# Fitting an antibody to fruit fly mRpL10

How does an antibody grip a surface where positive charges sit beside greasy side chains? The site considered here, on the mitochondrial ribosomal protein uL10m (mRpL10) of Drosophila melanogaster, mixes arginines with aliphatic residues across helices and loops. A binder has to cover nonpolar surface without leaving buried charges or polar groups unpartnered.

Target sequence: RGKINIQRPKAPHYERARVVAVTQPKYPELPKAKSCFKTRAERTQQQQENPYNEIIAREVRNWLDHSRLVAFFHLSSITADDIFRVRVQLHKQNLHLKSYGSKIIEQAVKNTRYEAIVPLFHSNHCIVFSPDPEKTAALLRIVRRVPQMVLLGGIVEETMLSRNQLVAYAQMPGLHAVQAQLVQTLSQAPGHLIQQLQAHQNSFVQVLDVHAKNQMNEETPKST

Starting antibody Fv: VH: EVQLVQSGAEVKKPGESLKISCKGSGYSFTSYWIGWVRQMPGKGLEWMGIIYPGDSDTEYSPSFQGQVTISADKSITTAYLQWSSLKASDTAMYYCARGYDIFTGYFDYWGQGTLVTVSS VL: DIVMTQTPLSSPVTLGQPASISCRSSQSLVWSDGNTYLSWLQQRPGQPPRLLIYEVSNRFSGVPDRFSGSGAGTDFTLKISRVEAEDVGVYYCMQATQYPYTFGGGTKVEIK

This is the structural model for those sequences.
Amino acid sequence: RGKINIQRPKAPHYERARVVAVTQPKYPELPKAKSCFKTRAERTQQQQENPYNEIIAREVRNWLDHSRLVAFFHLSSITADDIFRVRVQLHKQNLHLKSYGSKIIEQAVKNTRYEAIVPLFHSNHCIVFSPDPEKTAALLRIVRRVPQMVLLGGIVEETMLSRNQLVAYAQMPGLHAVQAQLVQTLSQAPGHLIQQLQAHQNSFVQVLDVHAKNQMNEETPKST
Amino acid sequence: EVQLVQSGAEVKKPGESLKISCKGSGYSFTSYWIGWVRQMPGKGLEWMGIIYPGDSDTEYSPSFQGQVTISADKSITTAYLQWSSLKASDTAMYYCARGYDIFTGYFDYWGQGTLVTVSS
Amino acid sequence: DIVMTQTPLSSPVTLGQPASISCRSSQSLVWSDGNTYLSWLQQRPGQPPRLLIYEVSNRFSGVPDRFSGSGAGTDFTLKISRVEAEDVGVYYCMQATQYPYTFGGGTKVEIK
């Protein structure tokens, strides 16, 4: 209820009259369901909506270009109250939680070195951006208490890191940008890396979704 | 090498305060969790809580919430366990242990223990 | 709270023979990241606990290869393939999947 007001503010590029289903973390509504079959009027609306995918893709490119830390998560079912609390906690640490459609992300990273991340977005997901790579430890501590967010890996100082490499980076004392490359080099022995980047393990995702749904179904009694 | 060195044994009376210490060395103290574990005489292990010394983020077991205080001084790489008013039931061995990664998935290194005896 | 139940409570074993310790949790120890945060600790008489096995089956540095861990979900086993005199002590399983972290009640291994 109070959280609905927080969701109304959109990126500065979008006005209220141009509603795009980019921000649907808390609503049960499915923005895609509205566009199966069209009359003439609906086709006109659909055409009007299509140009905004490039605008959103530019936003994603801007975040990627200006963030020294990018972390990728699989996102299980989570209440709007819980994700809002997580977003607030992250924002206090200059960590910015975002969700984008997989097609928009594919468009945003096309012809870049980051095209390898596209498979991570075939399932429900979110991304955390930050200009401050020293905040990696704070990010991991905050999400440790959020079972619905499963770390897949990240990018630190333009170096792609697996989950385990990102955790190792967060624990390294005092050193800056060179550390991400060092961790990647030292950890290139037997690789969970490809498996982590492909994070789309059907059974793994299904297990997480079941656990999250069970928690969501029982959230009513925990009010005290 | 990673070491956790705890303060020496304590003999106290009920109602007295006590602060025991755990000094970490051989690693980046602010980058790992420190946990406290109680072992009552002849009994098993009980998790009391953990602290992340980098920002003092602290989590207590519900059984110990409000009964002890866990703190850290990162300038001297030392974690503390503190009682404001000891009870005879606080007689136990107390261990500190380091959490391996930022998630505290397991405790890899343990202190030698501090025996606390509280008797009338 | 996740309850950890160990069996047996005591395991008298002849030197050189195997020992097997079971640990059962009241709910799955698989965290949302797919990892299982189950560890085994050894406490020799008069000594602090020491880590033997982490994440179900991984031996910690310096732990002899006669110690092995196995299991999944809620059922876990620590095996000692050939018990030695130095293996006398109490063994604990521990879960760190969710707060509060909890231990099994312990299994005493002794030489008969």

All structures and binding effects described here are predicted by computation, not measured in a laboratory. Binder residues carry HC or LC for heavy or light chain, and unprefixed residues belong to the target. Numbering is sequential along each chain.

## Trial 1: HC I102L and HC F103W

The starting design has no reliable pose, so its contacts are unknown. Does it help to reshape HC Ile102 and enlarge HC Phe103, both in CDR-H3?

Result: Predicted affinity is about the same, and the starting design stays. The pose remains uncertain, leaving no contacts to interpret.

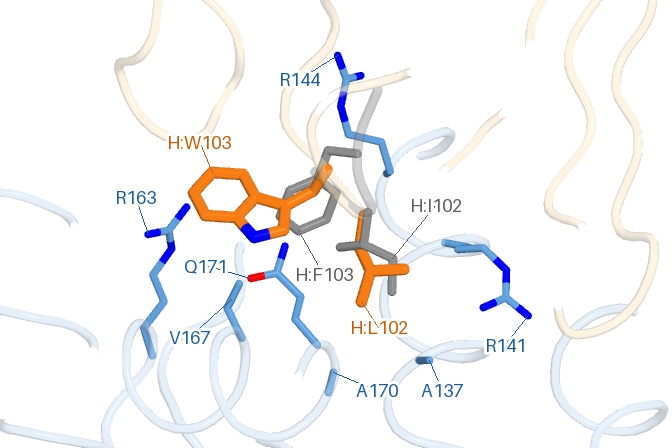
HC I102L and HC F103W near Ala137, Arg144 and Gln171, with old side chains gray, new ones orange and target residues blue. Throughout, dashed lines are the polar contacts of just the one model drawn; the text goes by what most predictions agree on, which may be fewer bonds.

## Trial 2: HC D55W

What if HC Asp55 in CDR-H2 trades its negative charge for a bulky aromatic ring?

Result: The modelled interface deteriorates, and the aspartate stays. Neither pose is dependable, but losing an acid may be costly against an arginine-rich site.

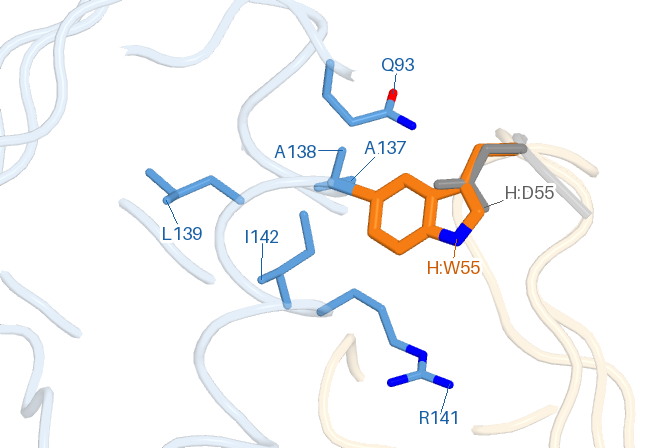
HC D55W with Gln93, Ala137, Arg141 and Ile142.

## Trial 3: HC S31R

Would a long, positive arginine serve better than the small HC Ser31 in CDR-H1?

Result: The modelled interaction is essentially unchanged, so the substitution is dropped. HC Arg31 forms a salt bridge with Glu134 and a hydrogen bond to the Met172 backbone, with no evident net benefit.

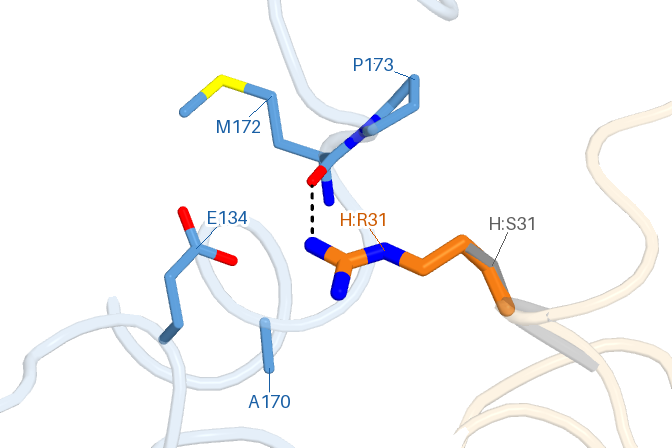
HC S31R with Glu134, Ala170, Met172 and Pro173.

## Trial 4: LC Y99F

What happens when LC Tyr99 in CDR-L3 loses its hydroxyl but keeps its ring?

Result: Predicted affinity is higher, making this the best design so far. The antibody now has a defined pose, in which LC Phe99 just grazes Arg145. A less polar ring may sit more comfortably there, though so faint a contact hardly explains the gain.

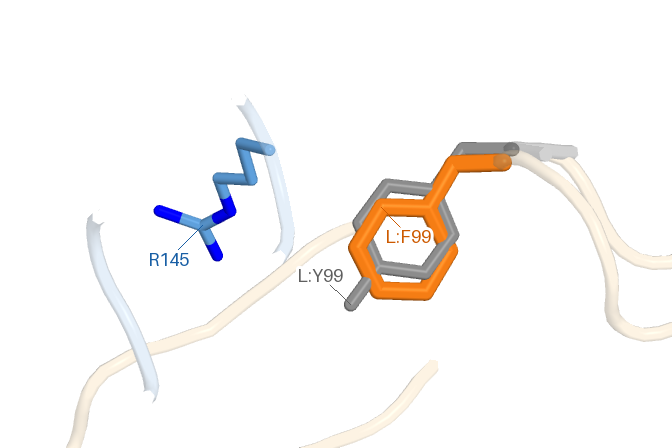
LC Y99F beside Arg145.

## Trial 5: HC T104D, LC W31Y and LC V56I

LC Trp31 in CDR-L1 rests on Pro147, while HC Thr104 in CDR-H3 and LC Val56 in CDR-L2 have no consistent target contact. How does the design fare with a smaller ring, an added acid and a larger aliphatic side chain?

Result: The modelled interaction gets weaker, and all three are discarded. The pose becomes uncertain again, and no single substitution can be blamed.

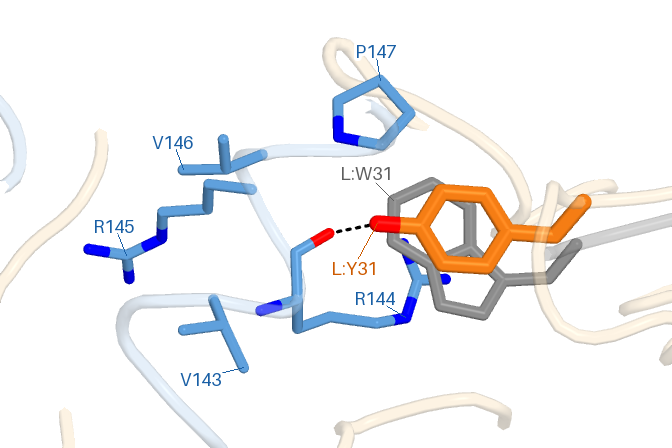
LC W31Y beside the target stretch from Val143 to Pro147.

## Trial 6: HC I102L, HC F103W and LC W31Y

In the best design so far, HC Ile102 lies against Ala137, Leu140, Arg141 and Gln171. HC Phe103 touches Leu140, Arg144 and Val167, its backbone hydrogen bonding to Arg144, and LC Trp31 meets Pro147. What comes of changing all three together?

Result: The modelled interface improves greatly, and all three are carried forward. In a shifted pose, HC Trp103 retains the phenylalanine's contacts and adds Val143. HC Leu102 loses Arg141 but gains a backbone hydrogen bond to Gln171. LC Tyr31 sits against Arg144 and Pro147 and hydrogen bonds to the backbones of Val143 and Arg144.

The larger indole plausibly fills the nonpolar patch while the tyrosine hydroxyl satisfies nearby backbone groups. Each substitution has appeared before without a gain, so the benefit may depend on their combination or on LC Phe99.

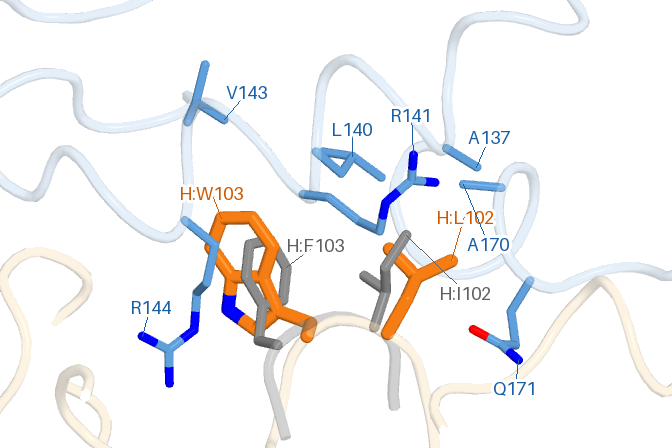
HC I102L and HC F103W among Ala137, Leu140, Val143, Arg144 and Gln171.

## Trial 7: HC S28D and HC L102I

HC Ser28 in CDR-H1 makes no lasting target contact, whereas HC Leu102 touches Ala137, Leu140 and Gln171. Does an acid at the first position, with isoleucine at the second, make a difference?

Result: Predicted affinity hardly moves, and neither is kept. HC Asp28 brushes Gln171 and Pro173, and HC Ser31 and HC Tyr32 gain contacts with Gln171. These may offset the hydrogen bonds lost between HC residue 102 and Gln171 and between LC Tyr31 and Val143.

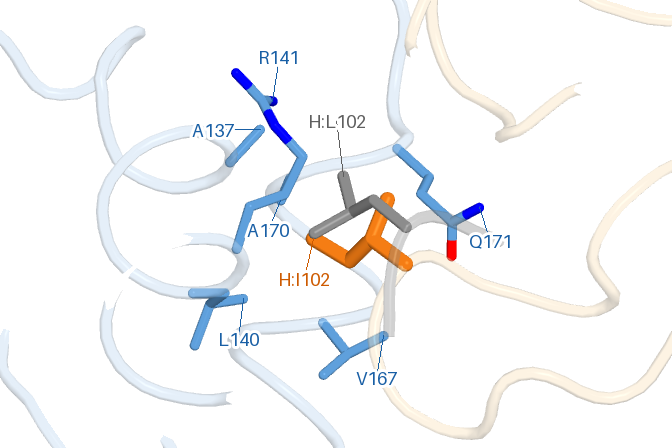
HC L102I with Ala137, Leu140 and Gln171.

## Trial 8: HC L102I and LC T97D

LC Thr97 in CDR-L3 hydrogen bonds through its backbone to Arg144, as HC Leu102 does to Gln171. What if they become aspartate and isoleucine, respectively?

Result: The modelled interface is no better or worse, and the pair is set aside. LC Asp97 keeps the backbone bond but forms no salt bridge, so proximity to arginine does not guarantee pairing. The same hydrogen bonds disappear as in trial 7.

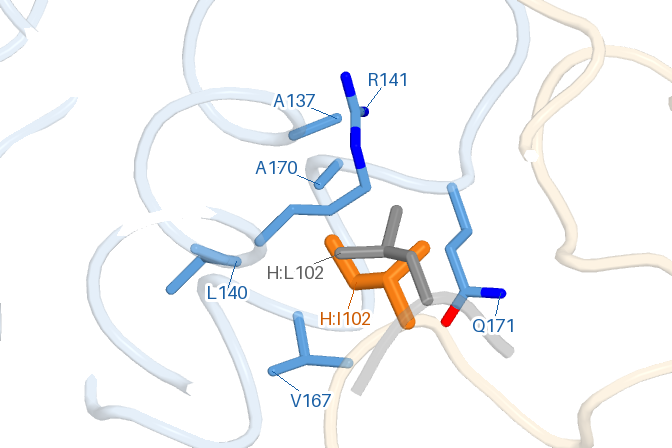
HC L102I amid Ala137, Leu140, Arg141 and Gln171.

## Trial 9: HC S31R, HC L102I and HC G105P

HC Ser31 and HC Leu102 both make backbone hydrogen bonds to Gln171, while HC Gly105 in CDR-H3 has no regular target partner. What do arginine, isoleucine and a rigid proline do here?

Result: Little change in affinity is expected, and none is retained. The pose shifts, HC Arg31 pairs with Glu134, and HC Val2, HC Gly26 and HC Tyr27 reach Gln201. HC Ile102 touches Arg141 instead of Leu140, and LC Tyr31 loses its bond to Val143. Gains at the rim may balance losses at the centre.

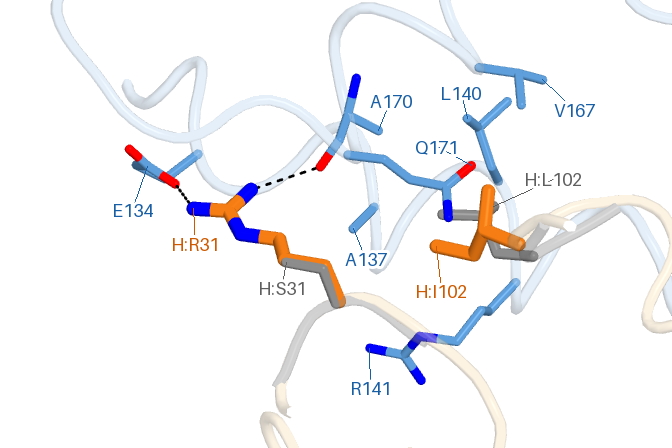
HC L102I and HC S31R with Glu134, Ala137, Arg141 and Gln171.

## Trial 10: HC D101E and HC L102I

HC Asp101 in CDR-H3 only skims Gln171, while HC Leu102 covers Ala137, Leu140 and Gln171. What follows from lengthening the acid by one carbon alongside the isoleucine swap?

Result: Predicted affinity is much lower, and both are rejected. HC Glu101 lightly touches Val167 and Gln171 in an altered pose. HC residue 102 leaves Leu140, both it and HC Ser31 lose their backbone bonds to Gln171, and LC Tyr37 comes off Arg144. Because isoleucine is tolerated in other trials, the longer acid is the likelier cause, though it is never tested alone.

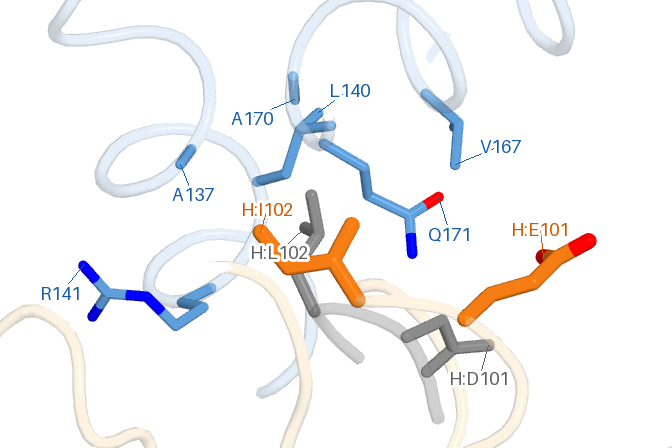
HC L102I and HC D101E with Leu140, Arg141, Val167 and Gln171.

## Trial 11: HC S31N and HC L102I

HC Ser31 meets Gln171 only through a backbone hydrogen bond. How does an amide side chain fare there, with isoleucine again replacing HC Leu102 against Ala137, Leu140 and Gln171?

Result: The pair is expected to enhance affinity slightly, giving a new best design so far. The pose adjusts, and both positions keep their backbone bonds to Gln171. HC Ile102 rests on Ala137 and Leu140, while HC Asn31 and HC Tyr32 take over the packing against Gln171. A snugger fit around that glutamine may explain the small gain.

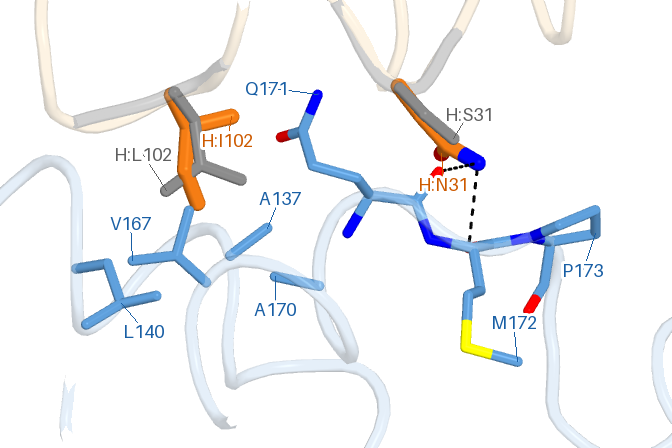
HC L102I and HC S31N with Ala137, Leu140, Gln171 and Pro173.

## Trial 12: HC N31S and HC E59D

HC Asn31 holds Gln171, and HC Glu59 in CDR-H2 forms a salt bridge with Arg145. Does shortening both matter?

Result: The modelled interaction stays about as strong, and neither is adopted. Despite a shift in pose, HC Ser31 maintains the Gln171 contacts, and HC Asp59 both pairs with and leans on Arg145. Charge seems to matter more than length at HC position 59.

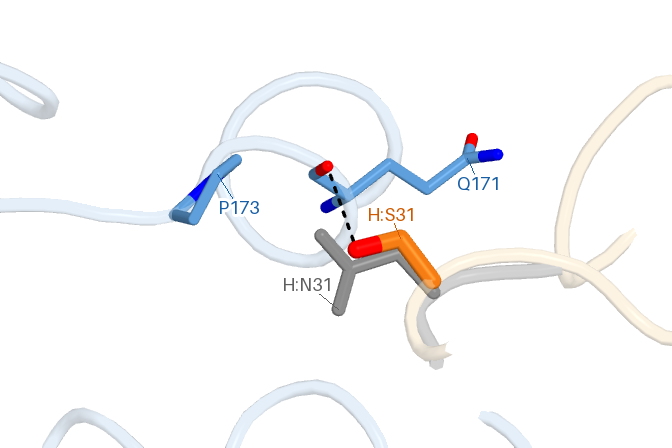
HC N31S with Gln171 and Pro173.

## Trial 13: HC N31S and HC G54S

HC Gly54 in CDR-H2 has no stable target contact. What if it and HC Asn31, beside Gln171, both become serine?

Result: Predicted affinity is similar, so the best design so far stands. HC Ser54 finds no target partner, and HC Ser31 adds a bond to the Gln171 backbone. As the pose moves, LC Asn35 reaches the Gly2 backbone, and HC Ile102 gains Arg141 and Ala170 but loses its Gln171 bond, apparently an even trade.

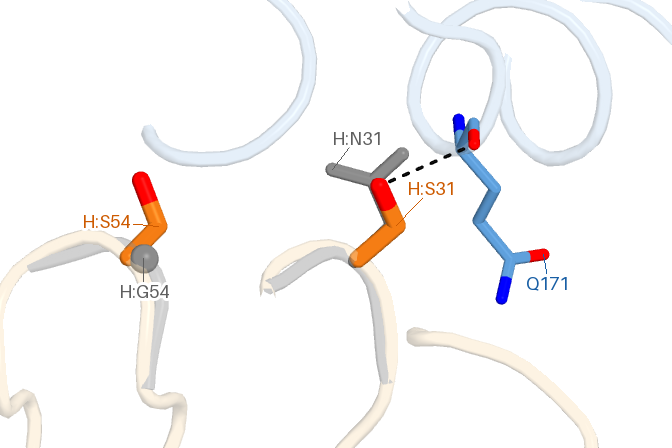
HC N31S and HC G54S with Gln171.

## Trial 14: HC N31S and HC G105A

HC Gly105 also lacks a consistent target partner. Does adding a methyl group there matter when serine replaces HC Asn31 next to Gln171?

Result: The modelled interface holds level, and neither is kept. The pose shifts and HC Ser31 again bonds to the Gln171 backbone, while HC Ala105 stays unengaged, which may be why it is tolerated.

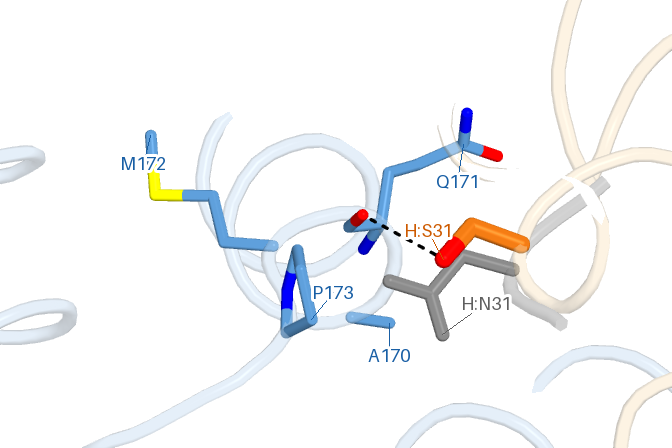
HC N31S with Ala170, Gln171, Met172 and Pro173.

## The final design

The overall best comes from trial 11 and carries HC S31N, HC F103W, LC W31Y and LC Y99F, with HC position 102 back at isoleucine. Its modelled interface is confident, and its predicted affinity is far higher than at the start.

Final sequence: VH: EVQLVQSGAEVKKPGESLKISCKGSGYSFTNYWIGWVRQMPGKGLEWMGIIYPGDSDTEYSPSFQGQVTISADKSITTAYLQWSSLKASDTAMYYCARGYDIWTGYFDYWGQGTLVTVSS VL: DIVMTQTPLSSPVTLGQPASISCRSSQSLVYSDGNTYLSWLQQRPGQPPRLLIYEVSNRFSGVPDRFSGSGAGTDFTLKISRVEAEDVGVYYCMQATQFPYTFGGGTKVEIK

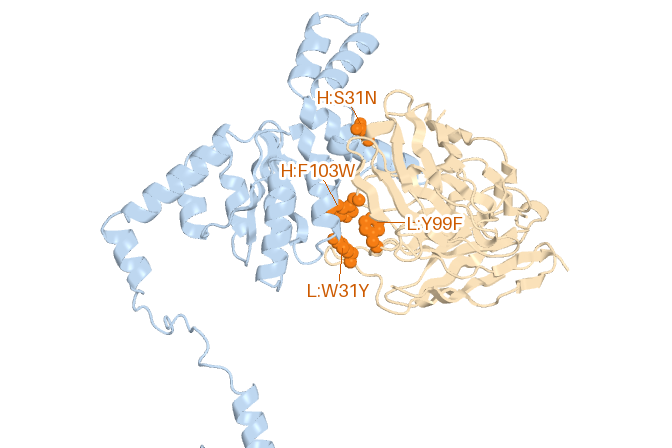
The final complex, with the target pale blue, the binder pale orange and side chains that differ from the start as orange spheres.

## What this target wants

The predictions favor a hydrophobic CDR-H3 tip: isoleucine or leucine at HC 102 against Ala137 and Leu140, and tryptophan at HC 103 across Leu140, Val143, Arg144, Arg163 and Val167. They pair this with tyrosine at LC 31, bonding to the target backbone, and prefer phenylalanine to tyrosine at LC 99, beside Arg145.

Around that core, acids meet the arginines in the model. HC Asp55 and HC Asp57 pair with Arg141, HC Asp57 and HC Glu59 with Arg145, and LC Asp33 with Arg163. Binder backbone groups hold Arg144 and Gln171, the latter beside a small polar asparagine or serine at HC 31.

The predictions argue against tryptophan in place of HC Asp55 and, less directly, against lengthening HC Asp101 or combining HC T104D with LC V56I. They give little reward for extra contacts at the rim.